# Reading an interface: a minibinder on Autophagy-related protein 16-2-like isoform X1

What does this binder have to hold? Mostly a greasy surface: target strands lined with valine, leucine, isoleucine and alanine, and beside them a loop carrying a proline and a phenylalanine. Around that patch sit several arginines, so the target offers oil in the middle and positive charge near the edges. The target is Autophagy-related protein 16-2-like isoform X1 from Serpentes, perhaps only one domain of it, and the binder is a small protein of 92 residues.

Keep one caution in mind throughout: every structure and every verdict here is computed, not measured, and may be mistaken.

Target sequence: MEDRVTSLSLSSDQLQLLSCSRDNALRLIDLRVFAVRQVFRADGFRCGSDGTKAVLSPDKRYTLVGSVDGTIFLWNTRTGKLETRLAGVHRSSVNAVAWCPFGIRIGSVDQCRKVVLWR

Starting binder sequence: SYNRYTLVIVDEDGNTQLELDLELPEAKFEKLEDDDDDDTEEYLLDIETDDYDIASELVVSKKDKKKYTGEAVVFNKKTKKLKVMRNTLKKQ

Structure prediction before any mutation:
Amino acid sequence: MEDRVTSLSLSSDQLQLLSCSRDNALRLIDLRVFAVRQVFRADGFRCGSDGTKAVLSPDKRYTLVGSVDGTIFLWNTRTGKLETRLAGVHRSSVNAVAWCPFGIRIGSVDQCRKVVLWR
Amino acid sequence: SYNRYTLVIVDEDGNTQLELDLELPEAKFEKLEDDDDDDTEEYLLDIETDDYDIASELVVSKKDKKKYTGEAVVFNKKTKKLKVMRNTLKKQ
């Protein structure tokens, strides 16, 4: 690995590890065999700091991460494809994101400490 | 003028994760202008403490504005953890 890992997140079943790296990619790692199962990249996604935290949804169907421009990126874990972008609210780097454990709602915080609850 | 409230934030199992006694001015509540329910009102409430930044969306009965319920995103400044949880805000 040539680039700095900014976060590691364990899936709820503890079988998968989601990494976020300064190479602007998320990787889903199967811990039973220590193999990368998916790589997530998108045009416009840029990791904003060494503390950028990516998360896996509780049901493991999606990954979520914030970008330097304030956009939040969401990928489908099965297909590896970008599912959506959440933009237009944060005006600085989004360094942390969170899922509601019992719903689809998302929370985010940027480097200026603006906290957003997404509808 | 300021009123006193108790804010309780619970996890998905119903366990209390945070309980705060707050004194808040009426201006801190930002009313959302929706045309949905005639019996309730929705508010945004952003709270900063030494340890937390909290953004809440709350629902309250128009008839009795004492108990607000909803969801909050909570940023713990010490641990740098961000969570979405349920909250209740009760006027004392």

How does the binder begin? Its L82 lies against target residues A96, V97, A98, S108 and V109, while V84 meets A98, W99 and C100. V73 covers G107, V115 and L117, and F75 touches V109. At the edges, binder E57 pairs with target R105 and R119, E71 pairs with R105, and E12 and R86 both meet F102. Each mutant below is compared with the working design, the best version so far.

## 1. Positions 81 and 82

Take K to R at position 81 with L to Y at position 82, both on strand 8. K81 has no steady target contact; L82 sits on A96, V97, A98, S108 and V109. How would you characterise the binding outcome? Badly impaired, by prediction, so the working design stays as it is. The model finds no clear placement for this mutant, so there are no new contacts to read. Perhaps tyrosine's larger, partly polar side chain suits these small target residues poorly.

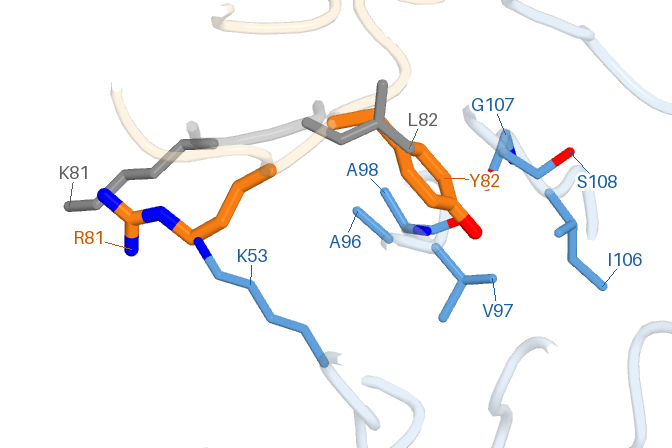
Close-up of L82Y and K81R laid onto the earlier pose, with the old side chains gray, the new ones orange and target residues including A96, V97, A98 and S108 blue. In every panel, a dashed line is a polar contact in that particular model; the text counts only contacts that most of the models share.

## 2. Positions 57 and 82

Now E to Q at position 57, on strand 5, with L to W at position 82. E57 forms salt bridges with target R105 and R119; L82 holds its usual greasy patch. Would this mutant hurt the binder's grip? Yes, the prediction is much weaker binding, and neither replacement is kept. Again no dependable pose emerges. Tryptophan's bulk may be too much at 82, but glutamine also gives up a charge beside two arginines, and the pair cannot be separated.

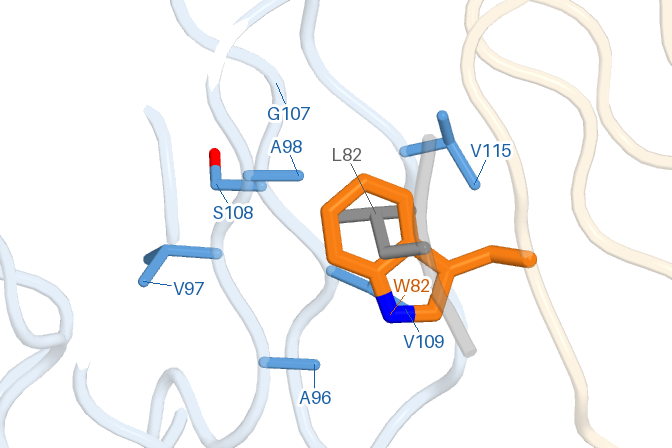
Close-up of L82W, with target residues including A96, V97, A98, S108 and V109.

## 3. Positions 57 and 84

Next comes E to L at position 57 with V to F at position 84. E57 still has its salt bridges to R105 and R119, and V84 touches A98, W99 and C100. Had we chosen this pair, would the binder hold on more firmly? Yes, it is predicted to, and both replacements join the working design. L57 now lies on R105 and L117, while F84 reaches W99, C100, R105, I106 and L117. Elsewhere, binder L32 gains R119. The likely reason is the added nonpolar contact, though the two replacements share the credit.

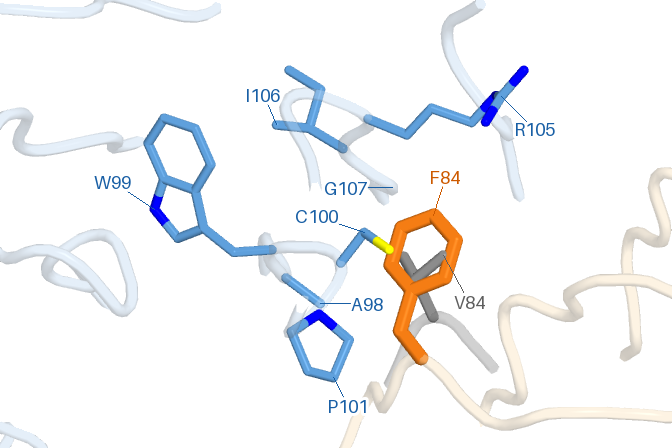
Close-up of V84F, with target residues including W99, C100, R105 and I106.

## 4. Positions 13 and 55

Suppose D to N at position 13, in a loop, and A to V at position 55, on strand 5, are introduced together. D13 has no steady target contact, and A55 touches V115. What happens to binding? It likely improves, the model says, and both replacements are carried forward. N13 still touches nothing steadily, while V55 keeps V115 and adds L117. Valine's larger nonpolar side chain is a plausible cause, although the change at 13 is not tested alone.

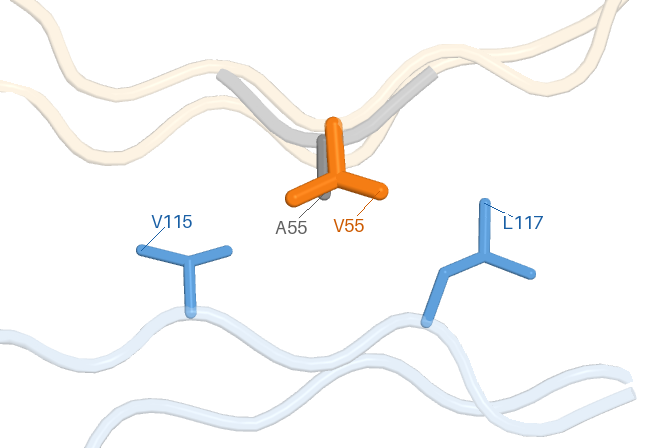
Close-up of A55V, with target residues V115 and L117.

## 5. Positions 12 and 82

Consider E to A at position 12 and L to I at position 82. The loop residue E12 rests on P101; L82 covers A96, V97, A98, S108 and V109. How would you characterise the result? Strongly impaired binding is predicted, and the working design is unchanged. The mutant has no trustworthy pose. Isoleucine is as greasy as leucine and the same size, so if 82 is to blame, side-chain shape may matter there. The loss of E12 could equally contribute.

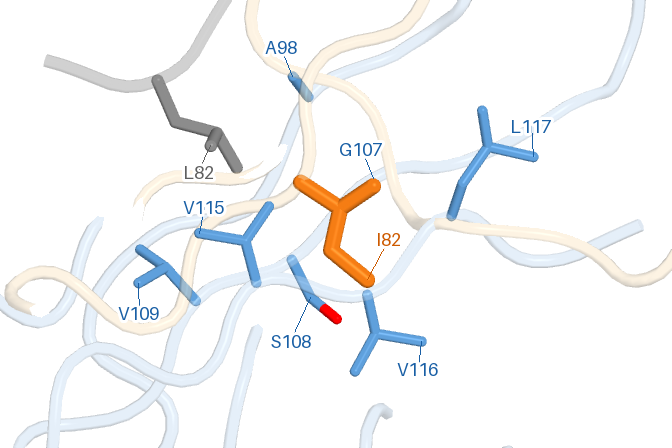
Close-up of L82I laid onto the earlier pose, with target residues including A98, S108, V109 and V115.

## 6. Positions 73 and 84

Here both replacements bring tryptophan: V to W at position 73 and F to W at position 84. V73 covers G107, V115 and L117; F84 covers W99, C100, R105, I106, G107 and L117. Would the mutant loosen the grip? Yes, considerably, according to the prediction, and both are dropped. This time there are contacts to compare. W73 gains R105 and I106 but loses V115. W84 shifts to C100, P101 and F102, leaving most of its old partners. V55 also loses L117, and L57 loses R105. Two large side chains may be crowding their neighbours.

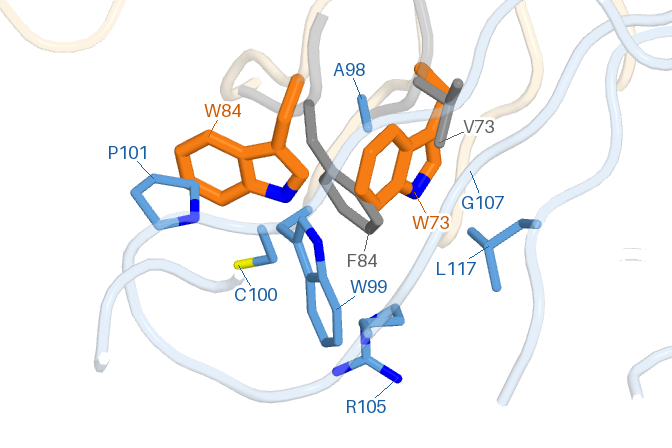
Close-up of F84W and V73W, with target residues including W99, C100, P101, R105 and L117.

## 7. Positions 32 and 82

Try L to F at position 32, on strand 3, with L to Y at position 82. L32 touches R119, and L82 sits on its familiar patch from A96 to A98 and at S108 and V109. Had we made this choice, would the binder hold more firmly? No, far less firmly, as modelled, so L32 and L82 remain. No settled pose appears. Tyrosine at 82 has now fallen short beside two different partners, consistent with a poor fit there, but phenylalanine at 32 is untested alone.

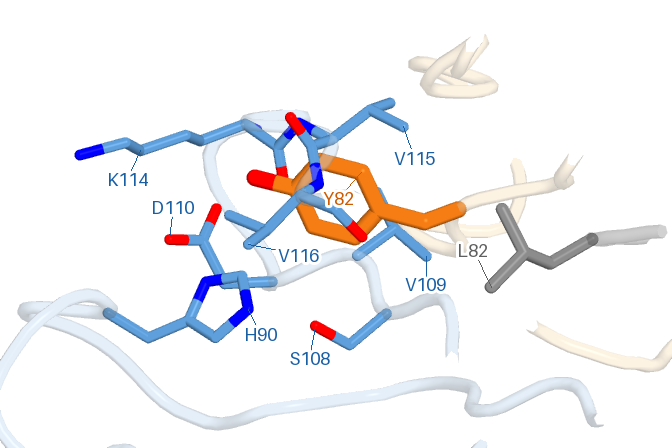
Close-up of L82Y laid onto the earlier pose, with target residues including S108, V109 and V115.

## 8. Positions 32 and 84

Suppose L to K at position 32 accompanies F to L at position 84. L32 lies by R119; F84 spans W99, C100, R105, I106, G107 and L117. What becomes of binding? It probably weakens a great deal, and the working design stands. The mutant cannot be placed with confidence. Lysine would set a positive charge near the target's own positive R119, which may repel it, while leucine is smaller than phenylalanine. Either could matter.

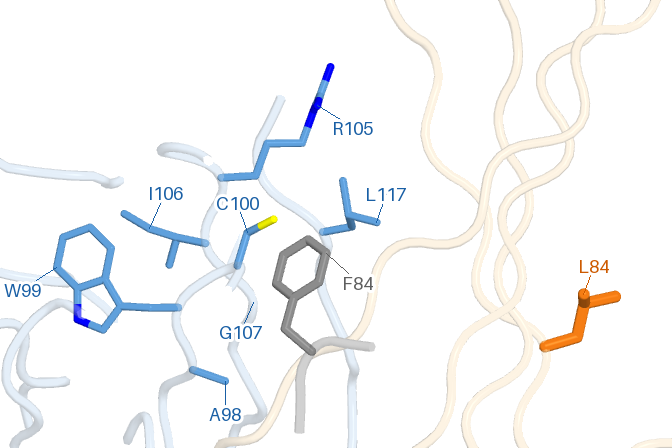
Close-up of F84L laid onto the earlier pose, with target residues including W99, C100, R105, I106 and L117.

## 9. Positions 71 and 75

Both sites are on strand 7: E to R at position 71 and F to H at position 75. E71 forms a salt bridge with R105, and F75 meets V109, R113 and V115. How would you characterise the outcome? Binding is predicted to be severely impaired, and neither replacement is kept. No reliable pose remains. Arginine at 71 turns an attraction to R105 into a likely repulsion. Histidine is also more polar than phenylalanine, so the blame may be shared.

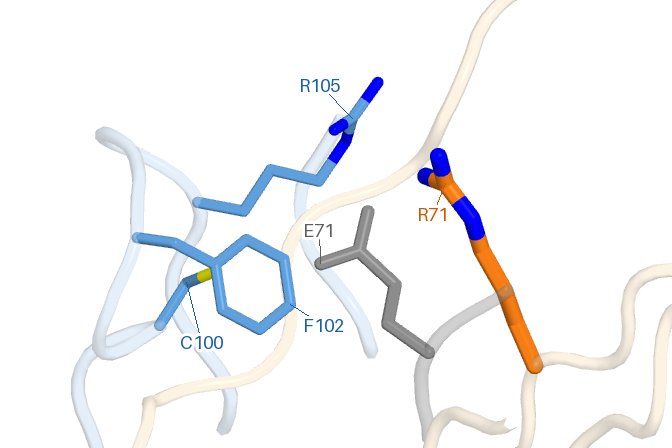
Close-up of E71R laid onto the earlier pose, with target residues C100, F102 and R105.

## 10. Positions 12 and 84

Next, E to Q at position 12 and F to L at position 84. E12 touches P101, and F84 has its broad contact from W99 to L117. Would this mutant cost the binder its grip? Yes, the model expects a large loss, and F84 and E12 stay. The pose is again unclear. Leucine's smaller side chain may cover less of the patch, although glutamine's loss of charge at 12 cannot be excluded.

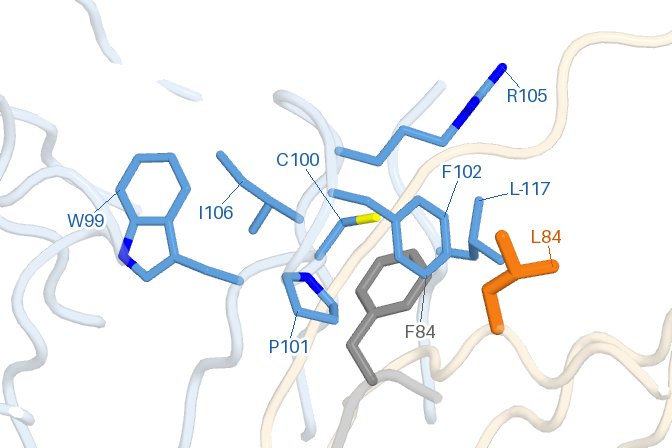
Close-up of F84L laid onto the earlier pose, with target residues including W99, C100, R105, I106 and L117.

## 11. Positions 55 and 86

Take V to F at position 55 and R to I at position 86. V55 meets V115 and L117; R86 lies against F102. Had we picked these, would the binder cling more tightly? No, much less tightly, on the computed evidence, so both are set aside. The modelling offers no firm contacts for either new residue. Phenylalanine may be too large at 55, but isoleucine also removes a charge at 86, and nothing here separates them.

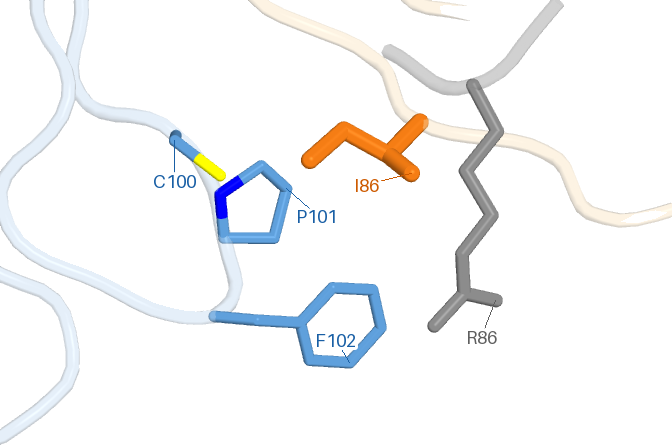
Close-up of R86I, with target residues C100, P101 and F102.

## 12. Positions 82 and 84

What if two greasy residues shrink together? Suppose L to A at position 82 and F to G at position 84 are introduced. L82 covers A96, V97, A98, S108 and V109; F84 covers W99, C100, R105, I106, G107 and L117. Binding would probably weaken sharply, and the working design keeps both originals. No convincing pose is found. Losing so much nonpolar side chain is the likely reason.

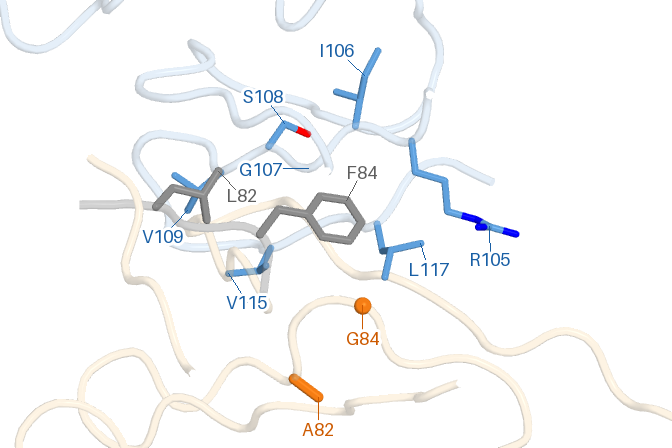
Close-up of F84G and L82A laid onto the earlier pose, with target residues including I106, S108, V109 and L117.

## 13. Positions 57 and 86

Now L to Q at position 57 and R to K at position 86. L57 touches R105 and L117, and R86 touches F102. How would you characterise this mutant's binding? Heavily impaired, the prediction says, and the working design is kept. Its pose is too uncertain to yield contacts. Glutamine swaps a nonpolar side chain for a polar one near L117, a possible cause. Lysine keeps the charge at 86 but not arginine's shape, so it stays under suspicion too.

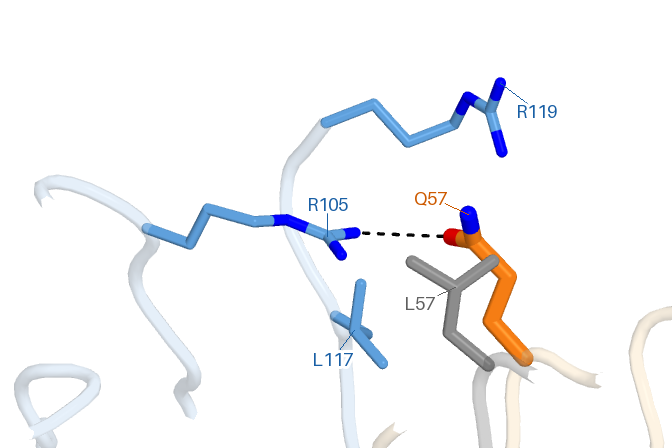
Close-up of L57Q, with target residues R105, L117 and R119.

## 14. Positions 83 and 84

Consider K to Q at position 83 with F to L at position 84. K83 only grazes A98; F84 has the wide contact already described. Would the binder suffer? Yes, badly, by prediction, and nothing is carried forward. Once more the model cannot settle the complex. F84L has now done poorly with three different partners, and this one begins with little contact, so the smaller side chain at 84 looks the likelier problem.

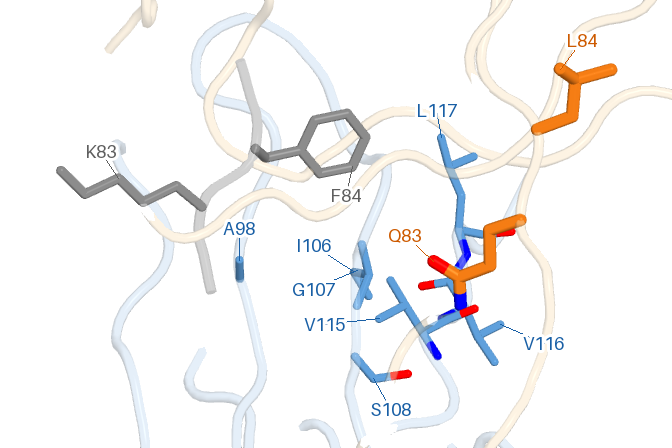
Close-up of F84L and K83Q laid onto the earlier pose, with target residues including A98, I106, G107 and L117.

## 15. Positions 42 and 75

Here E to P at position 42, on strand 4, joins F to L at position 75. E42 makes a salt bridge with R119, and F75 meets V109, R113 and V115. Had we chosen them, would the hold be firmer? No, far weaker, the model suggests, and both originals remain. No new contacts can be trusted. Proline removes the negative charge facing R119 and often disrupts strands; leucine loses an aromatic ring. The two effects cannot be told apart.

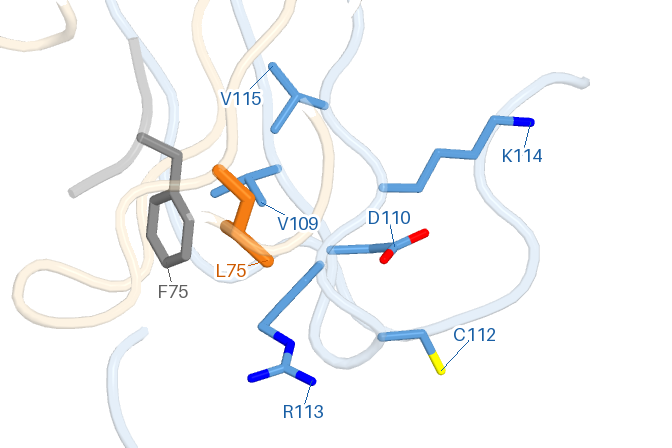
Close-up of F75L laid onto the earlier pose, with target residues including V109, R113 and V115.

## 16. Positions 84 and 86

Suppose F to V at position 84, which restores the starting residue, comes with R to A at position 86. F84 holds its broad patch, and R86 holds F102. What follows? Binding probably weakens by a wide margin, so the working design is untouched. The pose is lost. Both new side chains are smaller, which plausibly leaves less to grip with.

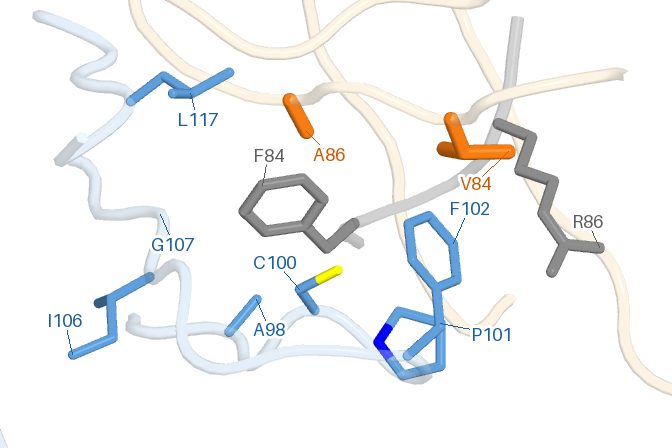
Close-up of F84V and R86A laid onto the earlier pose, with target residues including C100, F102, I106 and L117.

## 17. Positions 35 and 53

Finally, D to N at position 35 and D to I at position 53. D35 has no steady target contact, and D53 only brushes R113 and V115. How would you characterise the outcome? Improved binding, as predicted, and both replacements enter the working design. N35 still makes no steady contact, whereas I53 settles against R113 and V115. A nonpolar side chain probably suits V115 better than a charged one, though N35 came along too.

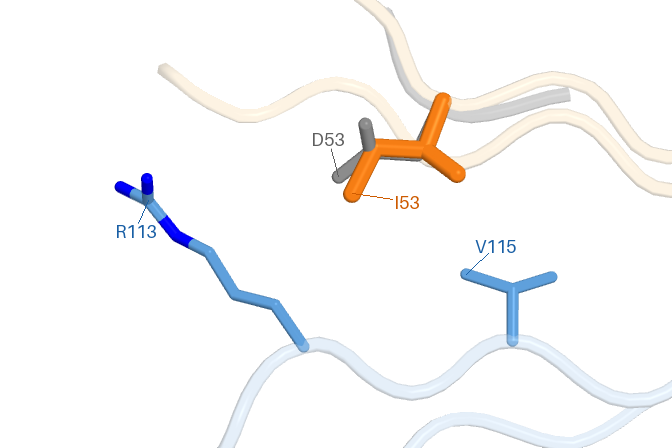
Close-up of D53I, with target residues R113 and V115.

## What this target wants from a binder

The last working design is the best overall, and it is predicted to bind far better than the start. It carries D13N, D35N, D53I, A55V, E57L and V84F.

Final binder sequence: SYNRYTLVIVDENGNTQLELDLELPEAKFEKLEDNDDDDTEEYLLDIETDDYIIVSLLVVSKKDKKKYTGEAVVFNKKTKKLKFMRNTLKKQ

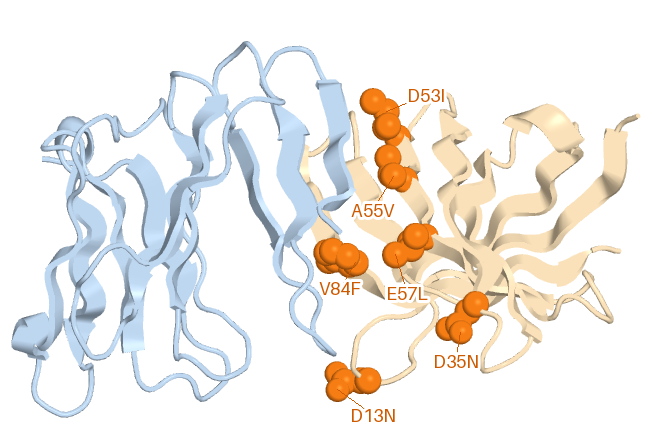
The whole final complex, with the target pale blue, the binder pale orange and the side chains that differ from the start shown as orange spheres.

What do the predictions favor? First, a nonpolar core. Leucine at 82 covers A96 to A98, S108 and V109, and tyrosine, tryptophan, isoleucine and alanine all fare worse there, though always with a second replacement. Phenylalanine at 84 spans W99 to L117; tryptophan, leucine, valine and glycine do worse in its place, with the same caveat. Around them, V73, F75, V55, L57 and I53 extend the greasy contact over V109, V115 and L117.

Second, negative charge where the target is positive: E71 faces R105, while E33 and E42 face R119. Yet not every such pair is essential, since E57 gives way to leucine in a mutant predicted to improve. At the rim, E12 and R86 meet the loop at P101 and F102, and no replacement tried at either has helped.

What should be avoided? Probably positive charge facing the arginines, oversized rings in filled sites, and small or polar side chains where the core needs grease. Because most replacements were tested in pairs, treat these as leanings, not laws.